The target is a methyltransferase domain-containing protein from *Paenalcaligenes hominis*.

Target sequence: MTDFDALYRQHSDPWQIRSSWYERRKRELLLACLPKEHYRKTLELGCGTGEMTAQLAQRSTTVHAVDLSPIALQRCHQHLKAMGIHNVHTSCVRVPEVWPINEPCEFDLLVVSEFAYYLEDTEIDGFIEGCQRALETGGDWLMCHYLPSFHDRRQDTQWLHQRITDTLNKEPIVTHSDEAFLLNIWRQTD

Starting binder: AEEFYERLREMREAMEAGDAERFDELKDEALELLREIAEEIDHPPYIRRLLFELEGIYEEAKEAAQ

The two are predicted to dock like this:
Amino acid sequence: MTDFDALYRQHSDPWQIRSSWYERRKRELLLACLPKEHYRKTLELGCGTGEMTAQLAQRSTTVHAVDLSPIALQRCHQHLKAMGIHNVHTSCVRVPEVWPINEPCEFDLLVVSEFAYYLEDTEIDGFIEGCQRALETGGDWLMCHYLPSFHDRRQDTQWLHQRITDTLNKEPIVTHSDEAFLLNIWRQTD
Amino acid sequence: AEEFYERLREMREAMEAGDAERFDELKDEALELLREIAEEIDHPPYIRRLLFELEGIYEEAKEAAQ
Repeated sequence: MTDFDALYRQHSDPWQIRSSWYERRKRELLLACLPKEHYRKTLELGCGTGEMTAQLAQRSTTVHAVDLSPIALQRCHQHLKAMGIHNVHTSCVRVPEVWPINEPCEFDLLVVSEFAYYLEDTEIDGFIEGCQRALETGGDWLMCHYLPSFHDRRQDTQWLHQRITDTLNKEPIVTHSDEAFLLNIWRQTD
Repeated sequence: AEEFYERLREMREAMEAGDAERFDELKDEALELLREIAEEIDHPPYIRRLLFELEGIYEEAKEAAQ
């Protein structure tokens, strides 16, 4: 009945997810690309097990981390506790269906990594509007997504990121693109 | 990835039928398929999402056993 517990006891990272070159490289590059050393309030959509969350917490006064998976968030809490991190709040909701935002313009950093390519065509406009509402003037919107095709992807990554540029009518202030992933940062000016 | 999702569907059916032995067999098959996917594509966040879906069904089965 607890085969998953046994599996994780034998191999702390049995799928090499946390230690993978893709994940390590992406995290380091993402953090280096952030143009401000410190942010007041960060919203992270699709936080998973909290590896990026832990790093964002060191660059933020507070972090609000969101994921639809209760299992992911359970692992996230364990990870953050083990690292002594106390400035993270979580919500278990499915964005863009439900937004864990109390007030508009609450955040000065929005991080969307490995999440938005799952959205259906009908969800994209609502996703963009929700992101724009959450972010304050002068805030930074970071998106970072895997480029190659895979079975469950609903949105092409290049197309997805271009939709943000077109909707904002503004070029990103940071761009990184290689064979593995695309990263853009847009700055909200209004 | 289609075979993986088919195993998850079959796991839900076995859970509803109370067939614990079949459920465990299907879980092991799903885990093996996930390992194969992980060898074919270097996309750890995707592998993690698939694993969470499998673990979710397992948690549902534990709750249903009451």

Nothing here comes from a binding experiment: the structures and the outcomes are all predictions.

## Design 1

F52W/G56F makes the binder far less likely to bind, by the model, which finds no reliable placement for it. In the binder's third helix, Phe52 rests against the target's Thr49, Ile71 and Ala72, while Gly56 grazes Ile71. Two larger side chains may overcrowd this patch. The starting design remains the template for the next change.

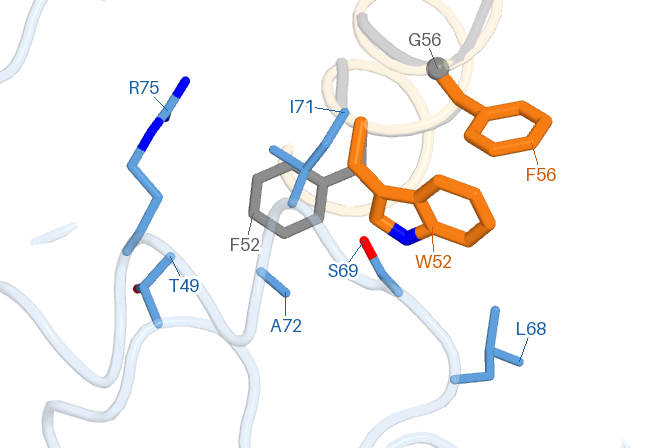
F52W/G56F overlaid on the earlier pose near target Thr49, Ile71 and Ala72, with old side chains gray, new ones orange and target residues blue. Here and below, any dashes link polar atoms that lie close in one sampled model; the text follows the consensus of the predictions, so the two can differ.

## Design 2

I47M badly underperforms in silico, leaving the binding mode uncertain. Ile47, in helix 3, only brushes target Trp15, so its contacts do not explain such a loss. The branched side chain may help support the binder's own fold.

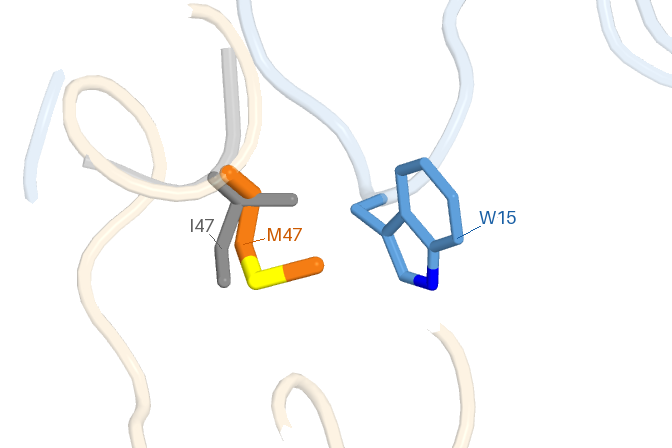
I47M beside target Trp15.

## Design 3

L34A/I41K/K62L is expected to be a much weaker binder, with no dependable docked structure. Leu34 in helix 2 lies against target Trp15, and Ile41 in the following loop meets Tyr146 and Phe150; binder Lys62 has no lasting contact. Shrinking one hydrophobic residue and charging another could each spoil the fit to these rings.

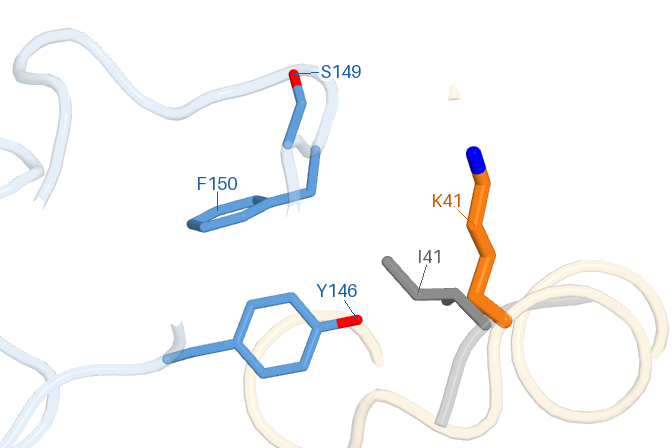
I41K overlaid on the earlier pose near target Tyr146 and Phe150.

## Design 4

E59A outperforms the template in silico and replaces it. Glu59, in helix 3, only skims target Ile71, and alanine makes no consistent contact. The contacts offer little explanation, though removing a charge beside a hydrophobic residue, and adding a good helix former, may help.

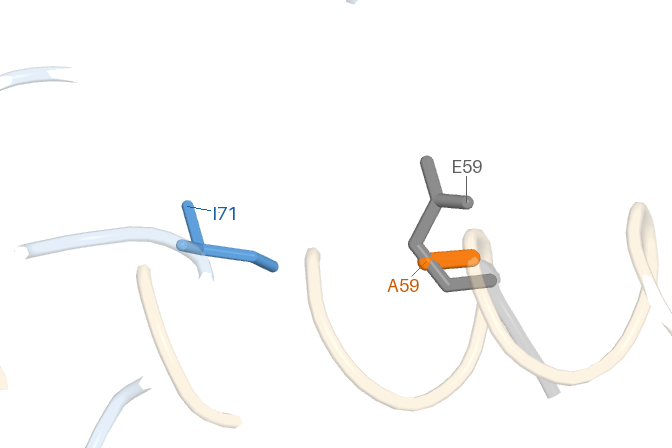
E59A beside target Ile71.

## Design 5

F52L/G56D is predicted to be advantageous and becomes the template. Leu52 keeps phenylalanine's contacts with target Ile71 and Ala72 but gives up Thr49. Where glycine offered no side chain, Asp56 hydrogen-bonds to target Ser69 and the backbone of Ile71. Binder Ala59 now reaches Ile71 too. The new polar anchor is a plausible cause, although the two changes arrive together.

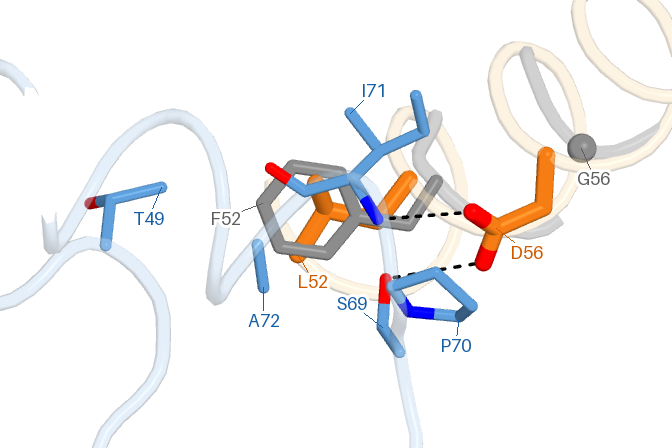
F52L/G56D with target Thr49, Ser69, Ile71 and Ala72.

## Design 6

With L31I/P45E/E55Y, the binder is less likely to bind, by the model. Tyr55 still touches the target's Phe4, Tyr8 and Ile71, but loses glutamate's hydrogen bond to Tyr8 and salt bridge to Arg75. Glu45, near the start of helix 3, pairs with target Lys26 but sits close to the like charges of Glu23 and Glu114. Ile31 trades target Phe4 and Trp15 for His11. Any of these could outweigh the new salt bridge, and none is kept.

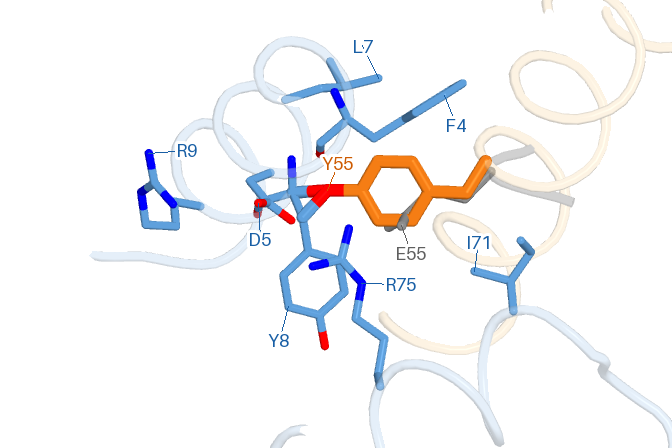
E55Y among target Phe4, Leu7, Tyr8, Ile71 and Arg75.

## Design 7

A1T/P45S is predicted to be tolerated, with no clear gain, so the template stays. Thr1 touches target His151 just as alanine does. Ser45 gives up proline's contact with target Tyr22 and hydrogen-bonds to Glu23 and Lys26; its backbone NH, which proline lacks, also bonds to Glu23. Burying polar groups costs their bonds to water, which may offset the gain.

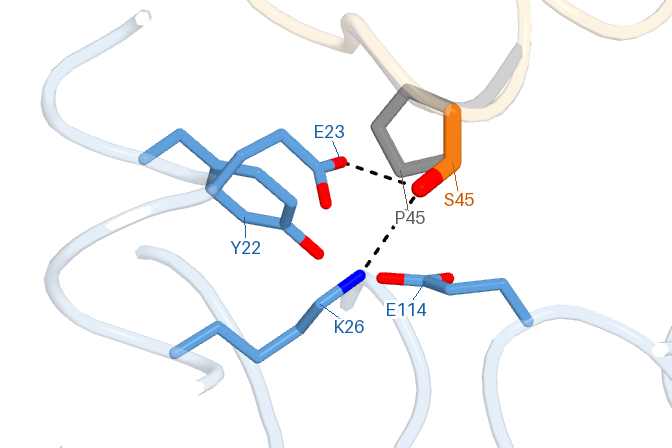
P45S with target Tyr22, Glu23, Lys26 and Glu114.

## Design 8

L50I/L54A is predicted to be severely damaging, and the model cannot place the binder with confidence. Both positions lie in helix 3, where Leu54 covers target Phe4 and Leu50 hardly reaches Asp152. Alanine probably leaves Phe4 poorly covered, while isoleucine could disturb the helix.

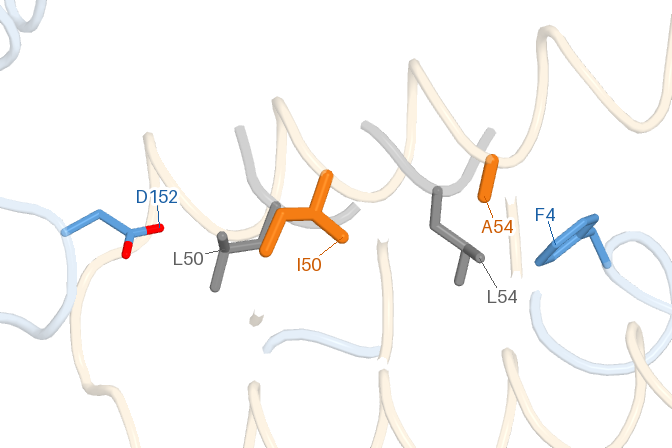
L50I/L54A with target Phe4 and Asp152.

## Design 9

A1V/R35E performs about as well as the template in silico and is not adopted. Val1 keeps the contact with target His151, and Glu35 in helix 2 lies against Trp15 as arginine does. That contact apparently does not need a positive charge.

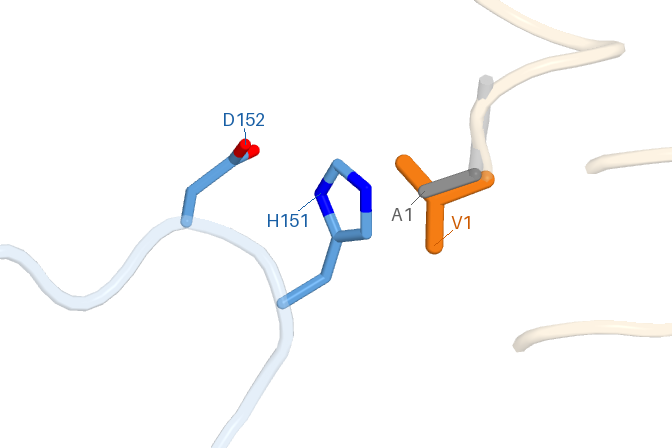
A1V near target His151 and Asp152.

## Design 10

K27A is expected to give a weaker binder. Lys27, in helix 2, leans on target Phe4, and alanine no longer holds that contact. Lysine's long hydrocarbon stem can cover an aromatic ring, which is probably part of its value here.

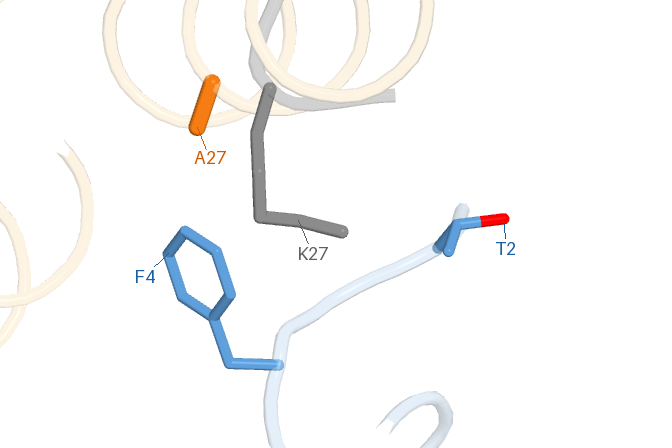
K27A near target Thr2 and Phe4.

## Design 11

K27N/H43E falls far behind the template in silico. Asn27 loses target Phe4 and only grazes His11. In the binder's loop, His43 hydrogen-bonds to target Tyr117 and nestles against Tyr146 and Phe150; Glu43 keeps Phe150 but bonds to His151 instead. The whole binder shifts, and its Tyr5 leaves target Asp152. The new bonds seem a poor substitute for the original fit.

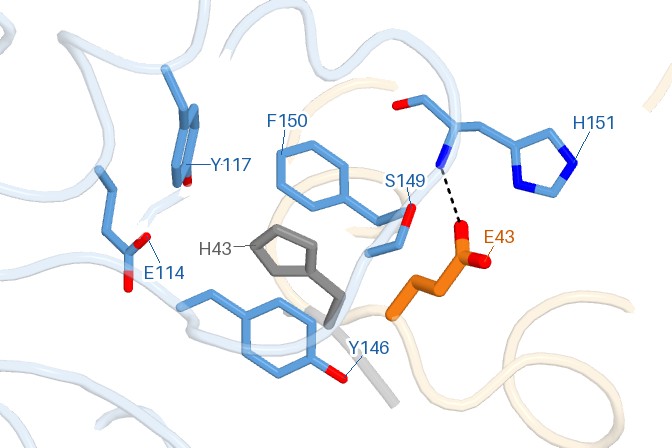
H43E among target Tyr117, Tyr146, Phe150 and His151.

## Design 12

By the model, P45I/Y46E/I47M is much less likely to bind, and no trustworthy complex emerges. Pro45 sits against target Tyr22, Glu23 and Glu114, while Tyr46 contacts Phe150 and hydrogen-bonds to Asp152. Glutamate could be repelled by that aspartate, but I47M is already very damaging alone in the predictions, so the other changes cannot be judged.

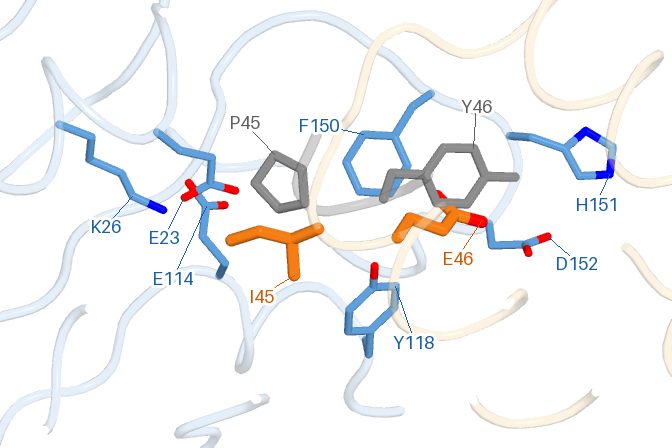
P45I/Y46E near target Glu23, Glu114, Phe150 and Asp152.

## Design 13

A1T/P45S/Y46H is expected to be a stronger binder and becomes the template. His46 preserves tyrosine's contacts with target Phe150 and Asp152 and adds a hydrogen bond to Tyr118. Ser45 again bonds to target Glu23 and Lys26, Thr1 moves to Asp152, and binder Lys27 gains a salt bridge to target Asp3. Since A1T/P45S made no clear difference, histidine likely supplies the gain, at least in this combination. Its compact ring can both donate and accept hydrogen bonds.

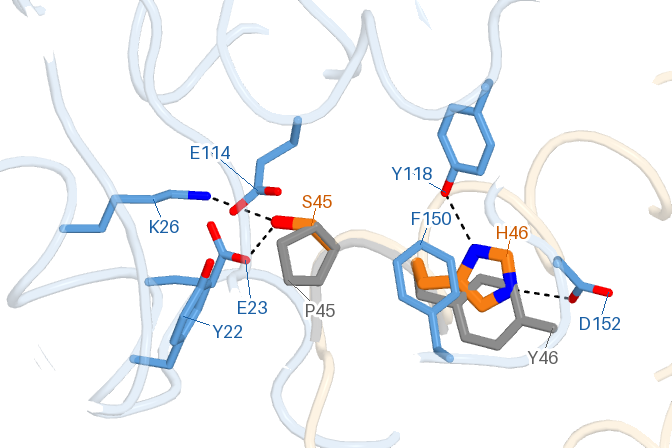
P45S/Y46H with target Glu23, Lys26, Tyr118, Phe150 and Asp152.

## Design 14

D56N is predicted to be damaging. Asparagine is nearly the size of aspartate, yet it loses the hydrogen bonds to target Ser69 and the Ile71 backbone, and only brushes Ile71. This suggests the site needs a carboxylate, whose oxygens are both strong acceptors.

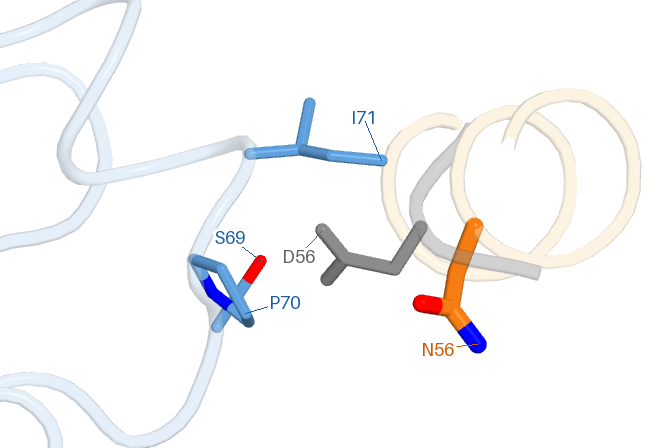
D56N beside target Ser69, Pro70 and Ile71.

## Design 15

R48Q/L54M/D56E underperforms the template in silico. Along helix 3, Gln48 swaps arginine's salt bridge to target Glu23 for a hydrogen bond to Thr49, and Met54 stays on Phe4. Glu56 keeps the negative charge but loses aspartate's hydrogen bonds, perhaps because it is too long. The lost interactions at either 48 or 56 could account for the drop.

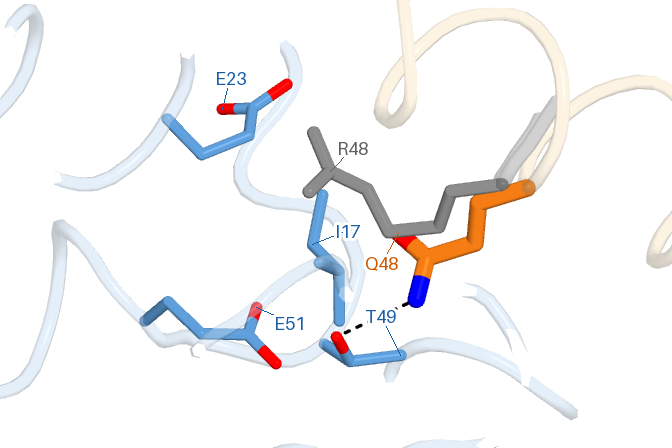
R48Q with target Ile17, Glu23, Thr49 and Glu51.

## Design 16

E2V/L34V/H46L makes binding far less likely, by the model. Leu46 still touches target Phe150 and Asp152, but cannot form histidine's hydrogen bonds to Tyr118 and Asp152. The shorter Val34 loses target Trp15, while binder position 2 stays peripheral. The losses at 34 and 46 are both plausible causes.

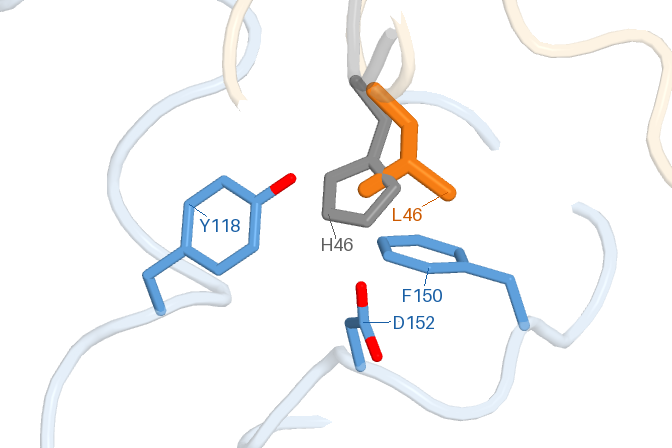
H46L with target Tyr118, Phe150 and Asp152.

## Design 17

I57L leaves predicted binding essentially unchanged, and the template stays. Neither side chain at this helix 3 position keeps contact with the target, consistent with a conservative swap away from the interface.

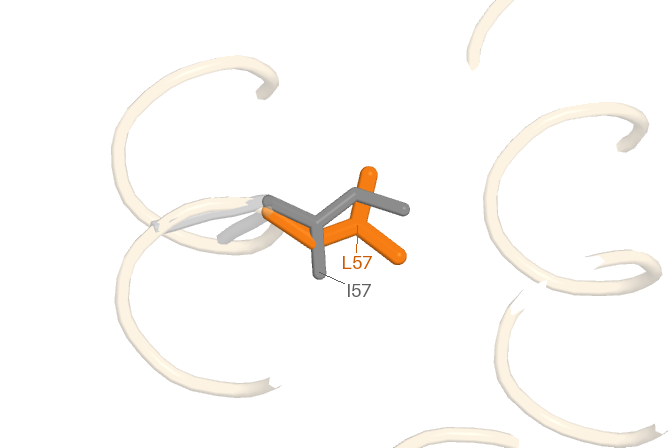
I57L, with no target residue close enough to be drawn.

## Design 18

I41L is predicted to be tolerated but brings no clear benefit. In the template's loop, Ile41 only skims target Phe150. Leucine settles against it more fully, apparently too small a difference to matter, and is not kept.

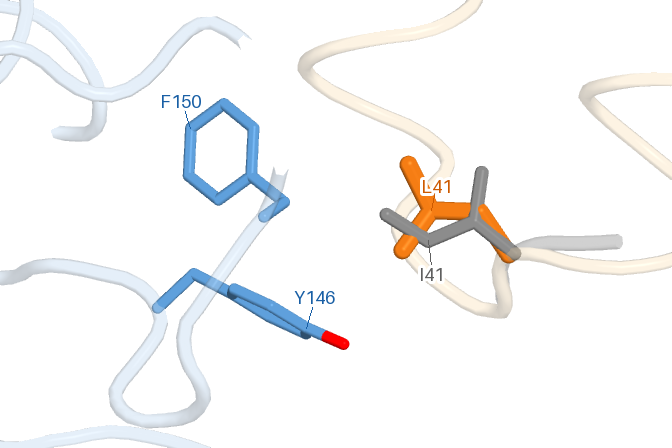
I41L near target Tyr146 and Phe150.

## The resulting binder

Design 13 is the best overall. It carries A1T/P45S/Y46H/F52L/G56D/E59A, has a confidently modelled interface, and is far more likely to bind than the starting design, by the model.

Final sequence: TEEFYERLREMREAMEAGDAERFDELKDEALELLREIAEEIDHPSHIRRLLLELEDIYAEAKEAAQ

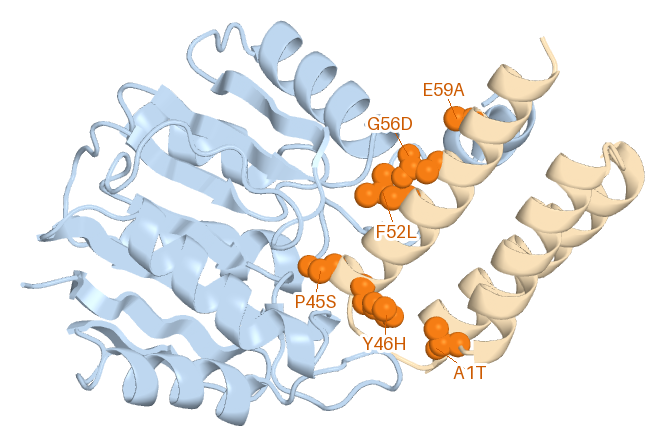
The final complex, with the target pale blue, the binder pale orange and side chains that differ from the start as orange spheres.

## What this target wants

The predictions favor a binder whose third helix carries most of the interface, with precisely placed polar groups. The best-supported choices are aspartate at binder position 56, bonding to target Ser69 and the Ile71 backbone, and histidine at 46, bridging target Tyr118 and Asp152. Lysine at 27 suits target Phe4 and Asp3, while isoleucine at 47 and alanine at 59 are preferred over methionine and glutamate, respectively.

Evidence from combined changes also supports keeping binder His43 by target Tyr117, Arg48 by Glu23, and Glu55 by Tyr8 and Arg75. It favors leucine-sized hydrophobic residues at 34, 52 and 54, covering target Trp15, Ile71 and Phe4 in turn. Binder positions 1, 35, 41 and 57 accept some substitutions, and position 45 takes proline or serine.

The model argues against shortening side chains that cover the target's aromatic rings, enlarging 52 and 56 together, or placing acidic residues beside its acidic ones. Even a near match, such as asparagine for Asp56, can cost predicted binding.